Scientist: A phenylalanine sits on a helix of our target, an SCP2 sterol-binding domain-containing protein from Hyphomicrobiales, with a minibinder modelled against it.

The target is MLEALPDIINHREGLVRRGQYVSLRFLVEIGEHAFLIDIDKGRVASVQKGPFVMPSWTFALRAASDSWARFFEAVPAPGYHDLFALLKSRHLKIEGNLHPFMANLRYFKEIFSAVREEVNT

The 80-residue starting binder is NYLNMSSKEAADVRRGMANQILTVDKEDTETILDSPKLLYIFVQSSSGIKFDAEKEPELLKKFKKLFKEALEEAEERLSQ

Backbone model:
Amino acid sequence: MLEALPDIINHREGLVRRGQYVSLRFLVEIGEHAFLIDIDKGRVASVQKGPFVMPSWTFALRAASDSWARFFEAVPAPGYHDLFALLKSRHLKIEGNLHPFMANLRYFKEIFSAVREEVNT
Amino acid sequence: NYLNMSSKEAADVRRGMANQILTVDKEDTETILDSPKLLYIFVQSSSGIKFDAEKEPELLKKFKKLFKEALEEAEERLSQ
């Protein structure tokens, strides 16, 4: 799912442009699995699945597998429908340098919406 | 002591909030205002300030007021 991010994201020209000032690495934790996602000027340059040796990242998004599964349903229930709903309910935790996430919130929300769209079509 | 911020400190915090609000959809700003958890995340991201929303309800009130003022400032900028 997340390993397909380059194919899902990089052809979406509007989304890439929205993230044109985003160059960073972030972590996504899905239960016991972790993924490092490198963004270069809005394009997904790579996705690495753990385990890692001496990893680093700008910020991390962490949730249980069940929480992500509910989020990625085609029509998620209220409370699971976007990243803010998950953060508000404490199903999702964010750690690290929060500024680039919040400053580019629409971009990051759209990445996860694009994944939902792809896995349900 | 963030309860006793000077007028300049408060203005700096409000300006930082307004700057970040300009990068956020209107629906998200309403959601942040209504959630102590999201407001805490927003305050930390915009100003680096950490506080305990459960143990410091007066700070939560103060930051909620500053957030509302920052919304007005951001709306004025968008209308110009």

How do they meet?

Colleague: That residue, F84, forms a hydrophobic surface with the target's L87, I94, L98 and M102, bordered by positively charged K88, R90, R106 and K109. The binder covers it mainly with helices 2 and 3. Nothing here is measured in a lab: the structures are computed, and each effect is judged from the predicted interface.

Scientist: What does V24→M do, in the binder's loop after helix 1?

Colleague: It is predicted to stabilize the complex greatly. Valine only grazes the target's M102 and L105, whereas methionine lies against F84 and makes a backbone hydrogen bond to R106. The longer, flexible side chain probably reaches surface that valine cannot. This variant becomes the working design.

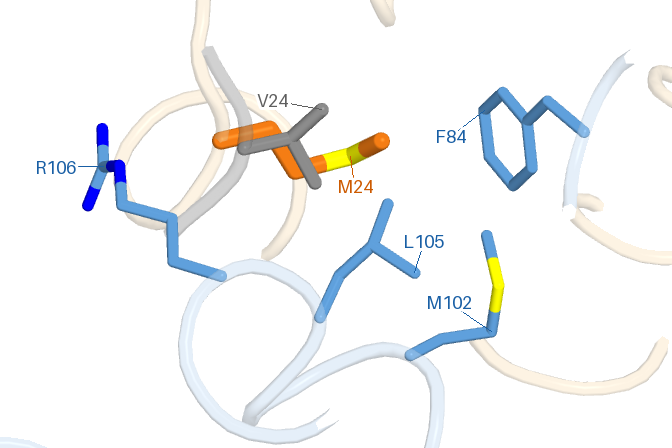
V24→M near target F84, M102, L105 and R106, with the old side chain gray, the new one orange and target residues blue. The close-ups each come from a single predicted structure, whose polar contacts are dashed; the text counts only contacts that most of the models share.

Scientist: And S35→N, in the loop before helix 3, with I41→E within that helix?

Colleague: The pair is predicted to destabilize the complex. Position 35 loses the target's K88, position 41 trades L87, I94 and M102 for L98, and the binder shifts. A charge on that hydrophobic patch is a plausible cost, though the two effects can't be separated.

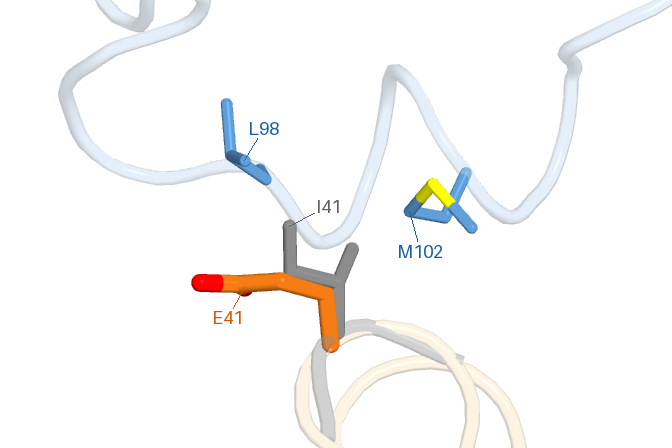
I41→E near target L98 and M102, with the old binder laid onto the new pose.

Scientist: What about two tyrosines, D25→Y in the first loop and L38→Y in helix 3?

Colleague: They are predicted to destabilize the complex severely. Binder D25 had a salt bridge to the target's R106, and L38 nestled among F84, L87 and K88. The variant can't be placed reliably, so crowding by the rings is only a guess.

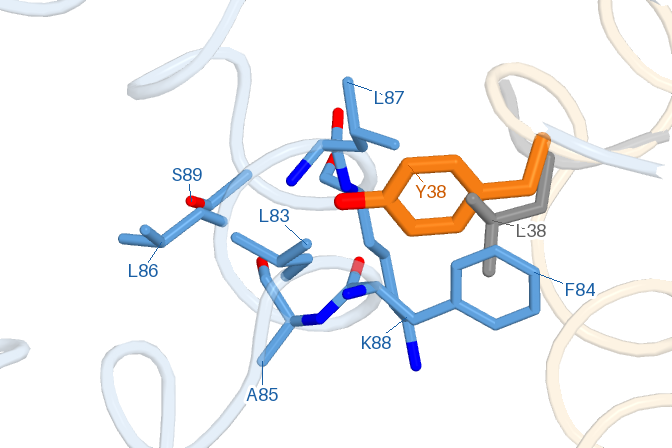
L38→Y laid onto the earlier design's pose, near target F84, L87 and K88.

Scientist: How does D28→Q fare, alone in helix 2?

Colleague: This mutation is predicted to destabilize the complex greatly. Aspartate rests against the target's F84 and L105 and forms a salt bridge with K109. With neutral glutamine the binder's placement becomes uncertain, which suggests that the charge pair helps anchor it.

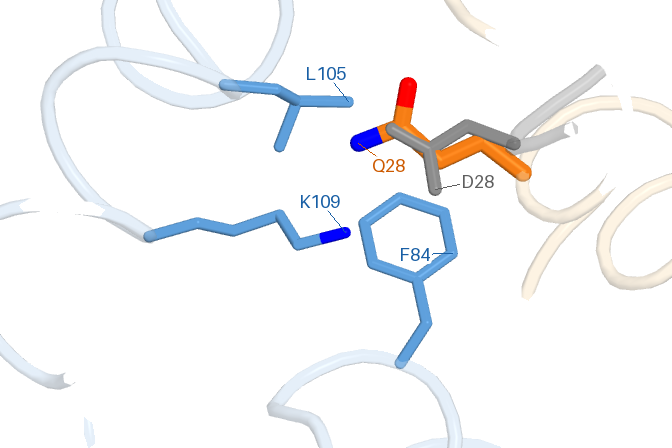
D28→Q with target F84, L105 and K109.

Scientist: Suppose Q20→G in helix 1 comes with M24→W.

Colleague: Together they are predicted to destabilize the complex sharply. Binder Q20 only brushed the target's H99 and M102, while M24 met F84 and R106. No dependable arrangement emerges for the variant. Glycine may loosen the helix, or tryptophan may be too bulky.

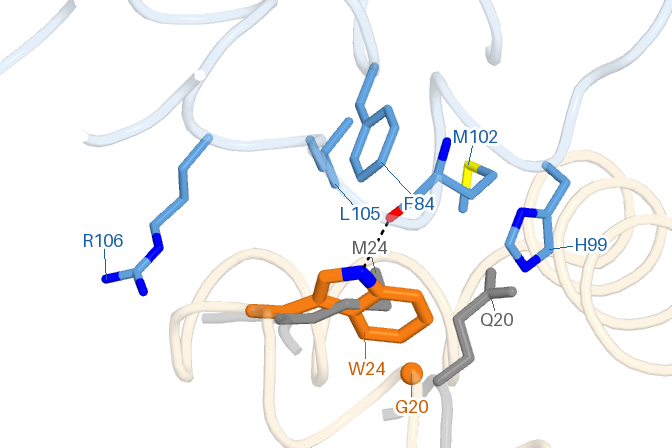
Q20→G and M24→W with target F84, H99, M102 and R106.

Scientist: What about L38→A by itself?

Colleague: It is predicted to destabilize the complex greatly. Leucine touches the target's F84, L87 and K88, while alanine hardly reaches L87. Binder E54 also loses its salt bridge to R90, and new contacts elsewhere don't compensate. Leucine's bulk seems necessary to fill this spot.

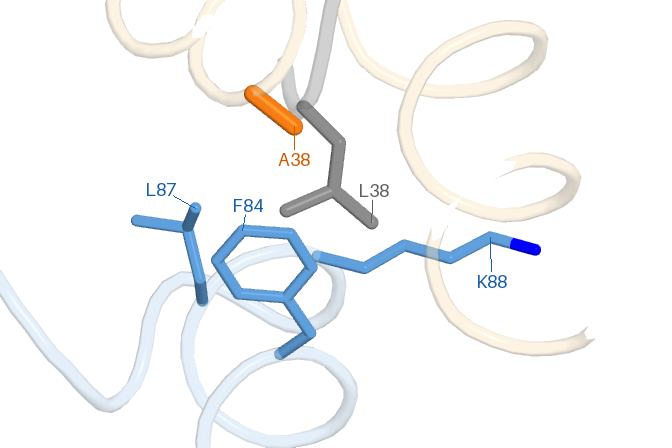
L38→A with target F84, L87 and K88.

Scientist: And K37→I, early in helix 3?

Colleague: That is predicted to stabilize the complex. Lysine holds a positive charge beside the target's R90. Isoleucine keeps the contact, presumably without the repulsion, and binder I41 gains a contact with L98. The mutation joins M24 in the working design.

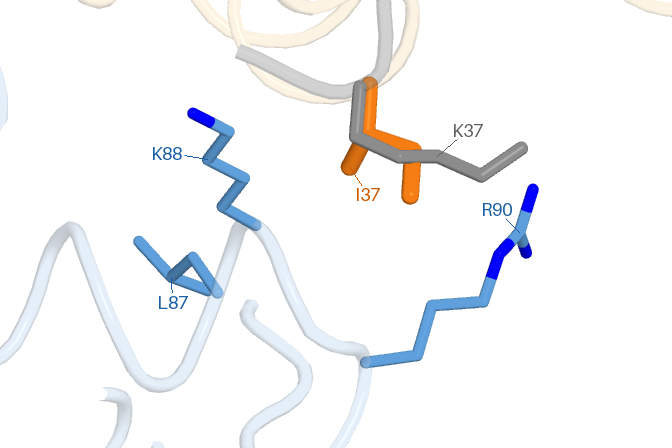
K37→I with target L87, K88 and R90.

Scientist: Further along that helix, what do I41→V and Q44→R do?

Colleague: They are predicted to destabilize the complex. Valine keeps the target's I94 and M102 but loses L87 and L98. Arginine stays against L98 and adds a hydrogen bond to the backbone of G96. Lost hydrophobic contact may outweigh that bond, but neither mutation is seen alone.

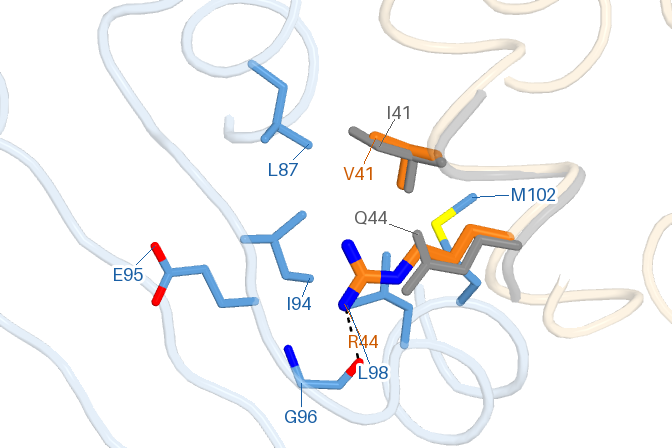
I41→V and Q44→R with target L87, I94, G96, L98 and M102.

Scientist: How about L38→I with S45→H, also in helix 3?

Colleague: This variant is predicted to destabilize the complex strongly. Isoleucine retains leucine's partners. Serine lay against the target's L98 and M102, whereas histidine meets H99, M102 and A103, hydrogen bonding to H99. Binder I41 loses L87 and I94, so the larger residue at 45 may wedge the helix away, though isoleucine's branching could contribute.

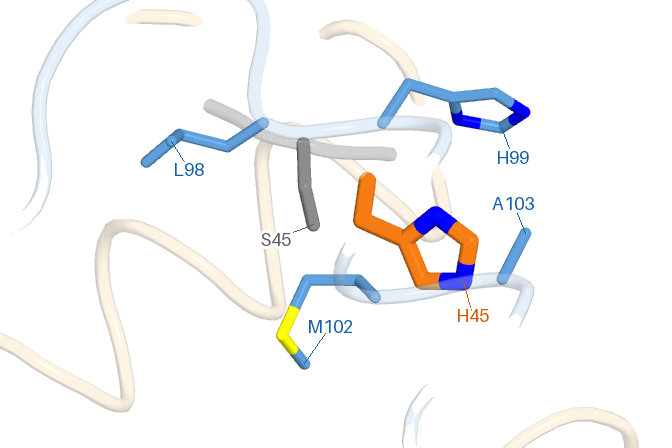
S45→H with target L98, H99, M102 and A103.

Scientist: And Q44→V alone?

Colleague: Predicted stability is essentially unchanged. Both side chains touch the target's L98, so that contact apparently doesn't require glutamine. The working design keeps Q44.

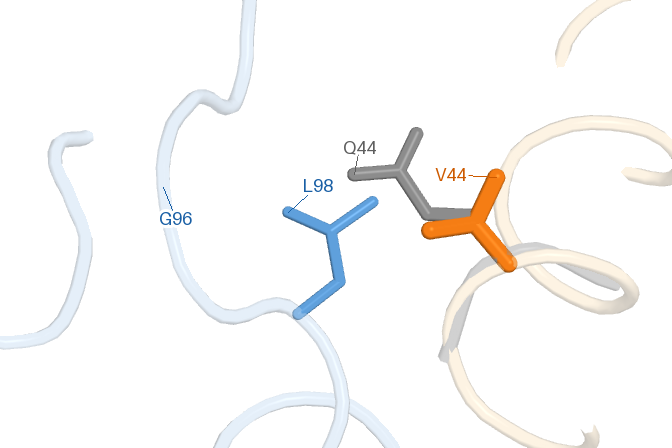
Q44→V with target G96 and L98.

Scientist: What happens with S35→D and S45→Y?

Colleague: The combination is predicted to destabilize the complex severely. Binder S35 touched the target's K88, and S45 sat close against L98, H99 and M102. The new contacts are too uncertain to read, but tyrosine may simply not fit where serine did.

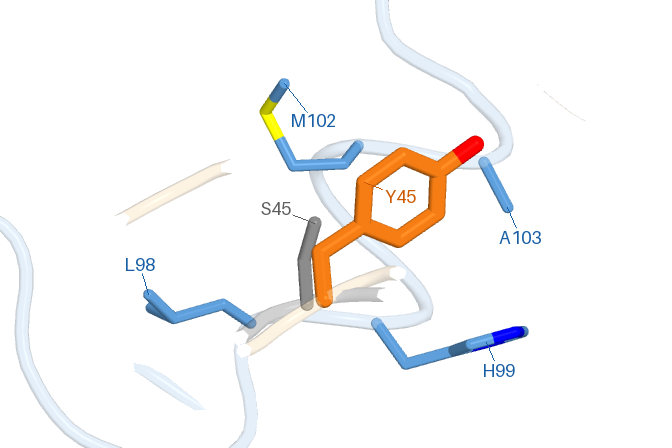
S45→Y with target L98, H99, M102 and A103.

Scientist: And Q20→L with S45→A?

Colleague: These are predicted to stabilize the complex. Where glutamine made only glancing contact, leucine settles against the target's H99, M102 and A103, and binder T23 gains a hydrogen bond to the backbone of A103. Alanine keeps L98 and M102, though serine's backbone bond to H99 goes. Both new residues are nonpolar and favor helices, so either could help. Both enter the working design.

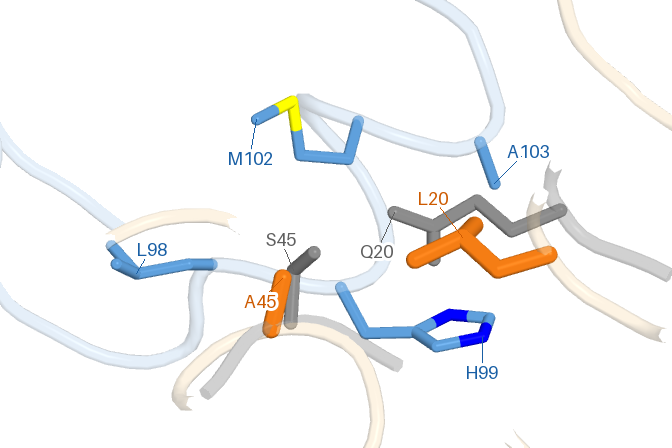
Q20→L and S45→A with target L98, H99, M102 and A103.

Scientist: What of T31→D in helix 2 with Y40→Q in helix 3?

Colleague: The pair is predicted to stabilize the complex, and both are carried forward. Position 31 touches the target's F84 before and after, and position 40 has no consistent partner in either form. Elsewhere, binder M24 gains M102 and Q44 bonds to the backbone of G96. The mutated residues' own contacts don't explain the gain.

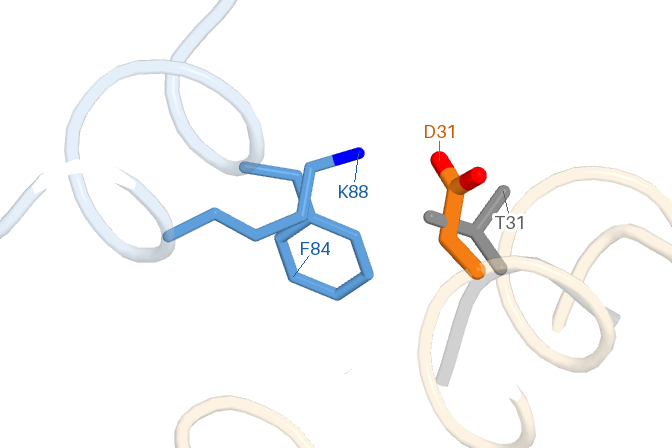
T31→D with target F84 and K88.

Scientist: Suppose we take T23→F in helix 1 with A45→W.

Colleague: That is predicted to destabilize the complex greatly. Phenylalanine gives up threonine's contact and hydrogen bond with the target's A103. Tryptophan leaves L98 and lies against H99, M102 and A103, while binder L20 loses the latter two. The ring seems to displace a neighbor, although either mutation could be costly.

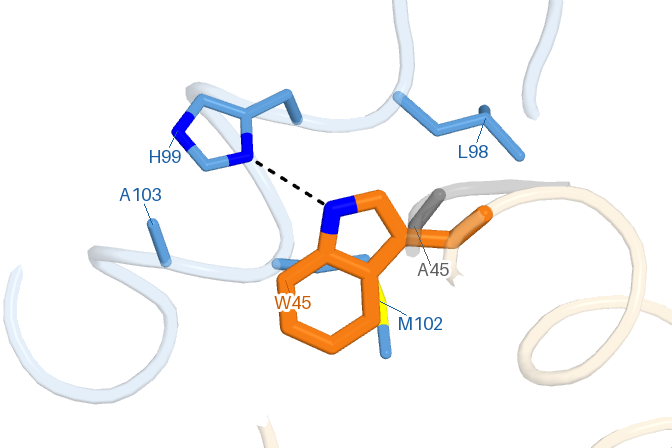
A45→W with target L98, H99, M102 and A103.

Scientist: How does L20→M fare with I32→W in helix 2?

Colleague: They are predicted to destabilize the complex strongly. Methionine keeps the target's H99 and M102 but loses A103, and tryptophan keeps F84 and adds M102. Such modest contact changes don't account for so large an effect, though tryptophan's bulk might strain the fit.

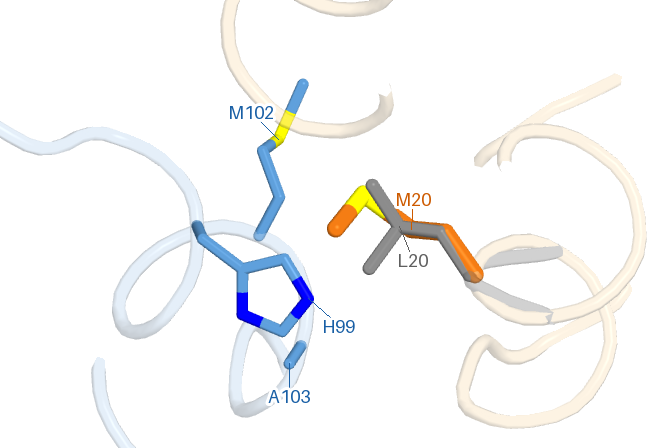
L20→M with target H99, M102 and A103.

Scientist: Back in the first loop, what does D25→E do?

Colleague: The complex is predicted to be about as stable as before. Glutamate touches the target's R106 but lacks aspartate's salt bridge, hinting that the bridge matters little. D25 stays.

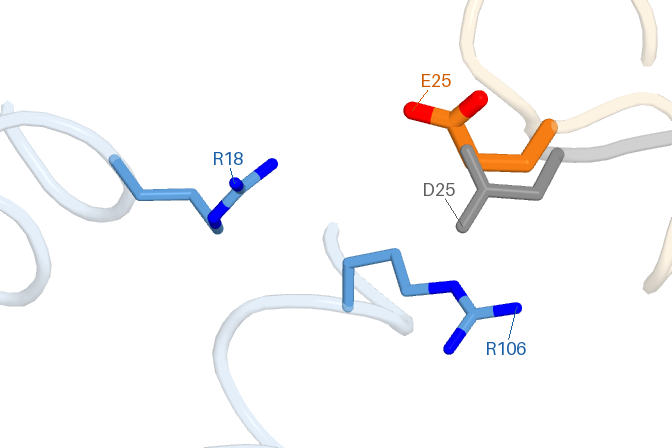
D25→E with target R18 and R106.

Scientist: And D25→A with D31→E?

Colleague: They leave predicted stability much the same. Alanine scarcely reaches the target's R106. Glutamate keeps F84 and gains a salt bridge to K88, but also approaches the target's negative D82. Gains and losses may cancel, and neither mutation is kept.

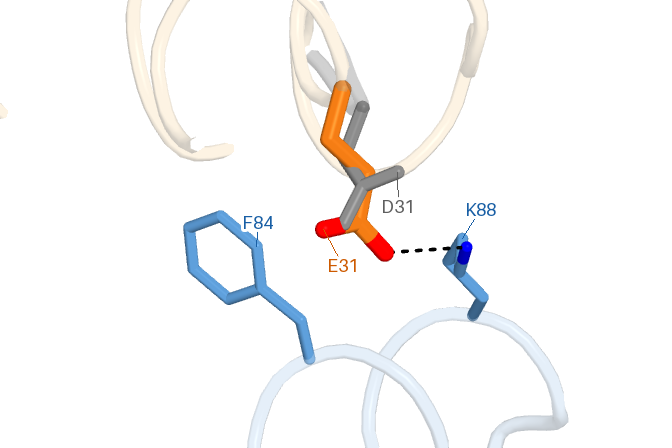
D31→E with target F84 and K88.

Scientist: What about F42→V and A45→R, both in helix 3?

Colleague: This variant is predicted to destabilize the complex greatly. Valine nearly loses phenylalanine's contact with the target's M102. Arginine hydrogen bonds to H99 but leaves L98, while binder L20 loses A103 and Q44 loses its bond to G96. A gap at 42 and crowding at 45 are both plausible.

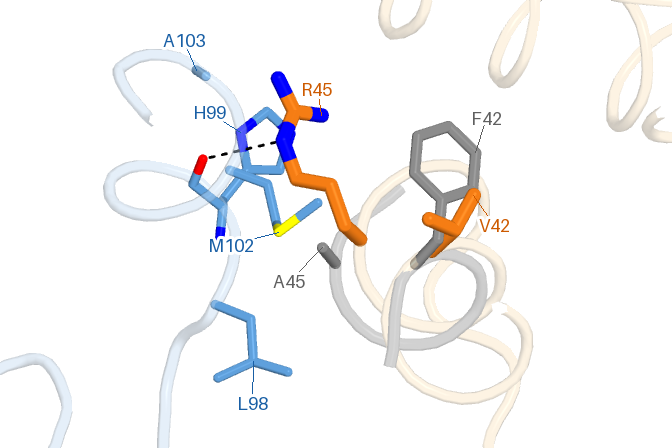
F42→V and A45→R with target L98, H99, M102 and A103.

Scientist: And I41→L?

Colleague: It is predicted to neither stabilize nor destabilize the complex appreciably. Leucine keeps the target's L87 and I94 and adds L98, while binder M24 loses M102 and Q44 loses its G96 bond. A hydrophobic residue of equal size seems to serve as well. I41 stays.

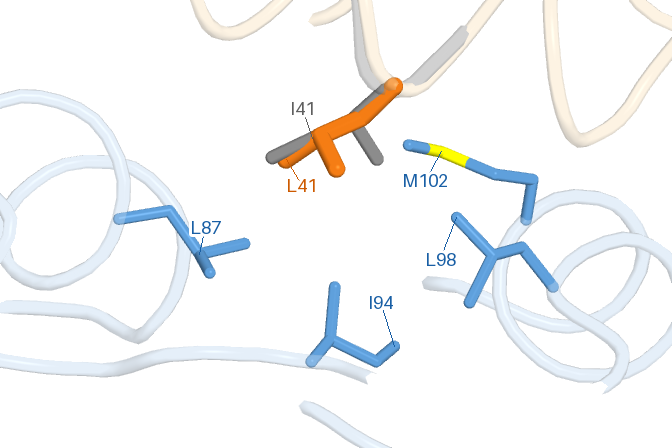
I41→L with target L87, I94, L98 and M102.

Scientist: Which design comes out best overall?

Colleague: The working design carrying Q20→L, V24→M, T31→D, K37→I, Y40→Q and S45→A, whose complex is predicted to be far more stable than the starting one.

Its sequence is NYLNMSSKEAADVRRGMANLILTMDKEDTEDILDSPILLQIFVQASSGIKFDAEKEPELLKKFKKLFKEALEEAEERLSQ

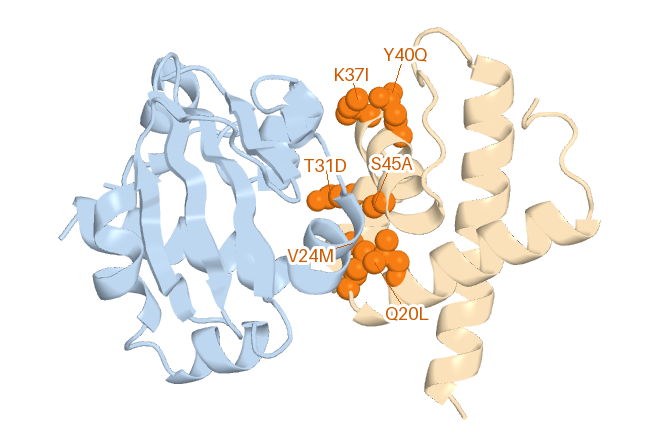
The whole final complex, with the target pale blue, the binder pale orange and side chains that differ from the start as orange spheres.

Scientist: So what does this target want from a binder?

Colleague: The predictions favor a hydrophobic center of well-matched sizes: methionine at binder position 24 near the target's F84 and M102, leucine at 38 against F84, L87 and K88, and isoleucine or leucine at 41 over L87 and I94. At the positive rim, they favor aspartate at 28, paired with K109, and an uncharged residue such as isoleucine at 37, beside R90.

From paired mutations, and so less certainly, they favor binder L20 and T23 against the target's A103, I32 against F84, F42 against M102, a small residue at 45, and D31 with Q40. Positions 25 and 44 tolerate some change. The predictions argue against shrinking 38 or neutralizing 28, and probably against a charge at 41. Every variant with a bulky residue at 45 also carries another mutation, but all are predicted to destabilize the complex greatly, even when they add hydrogen bonds.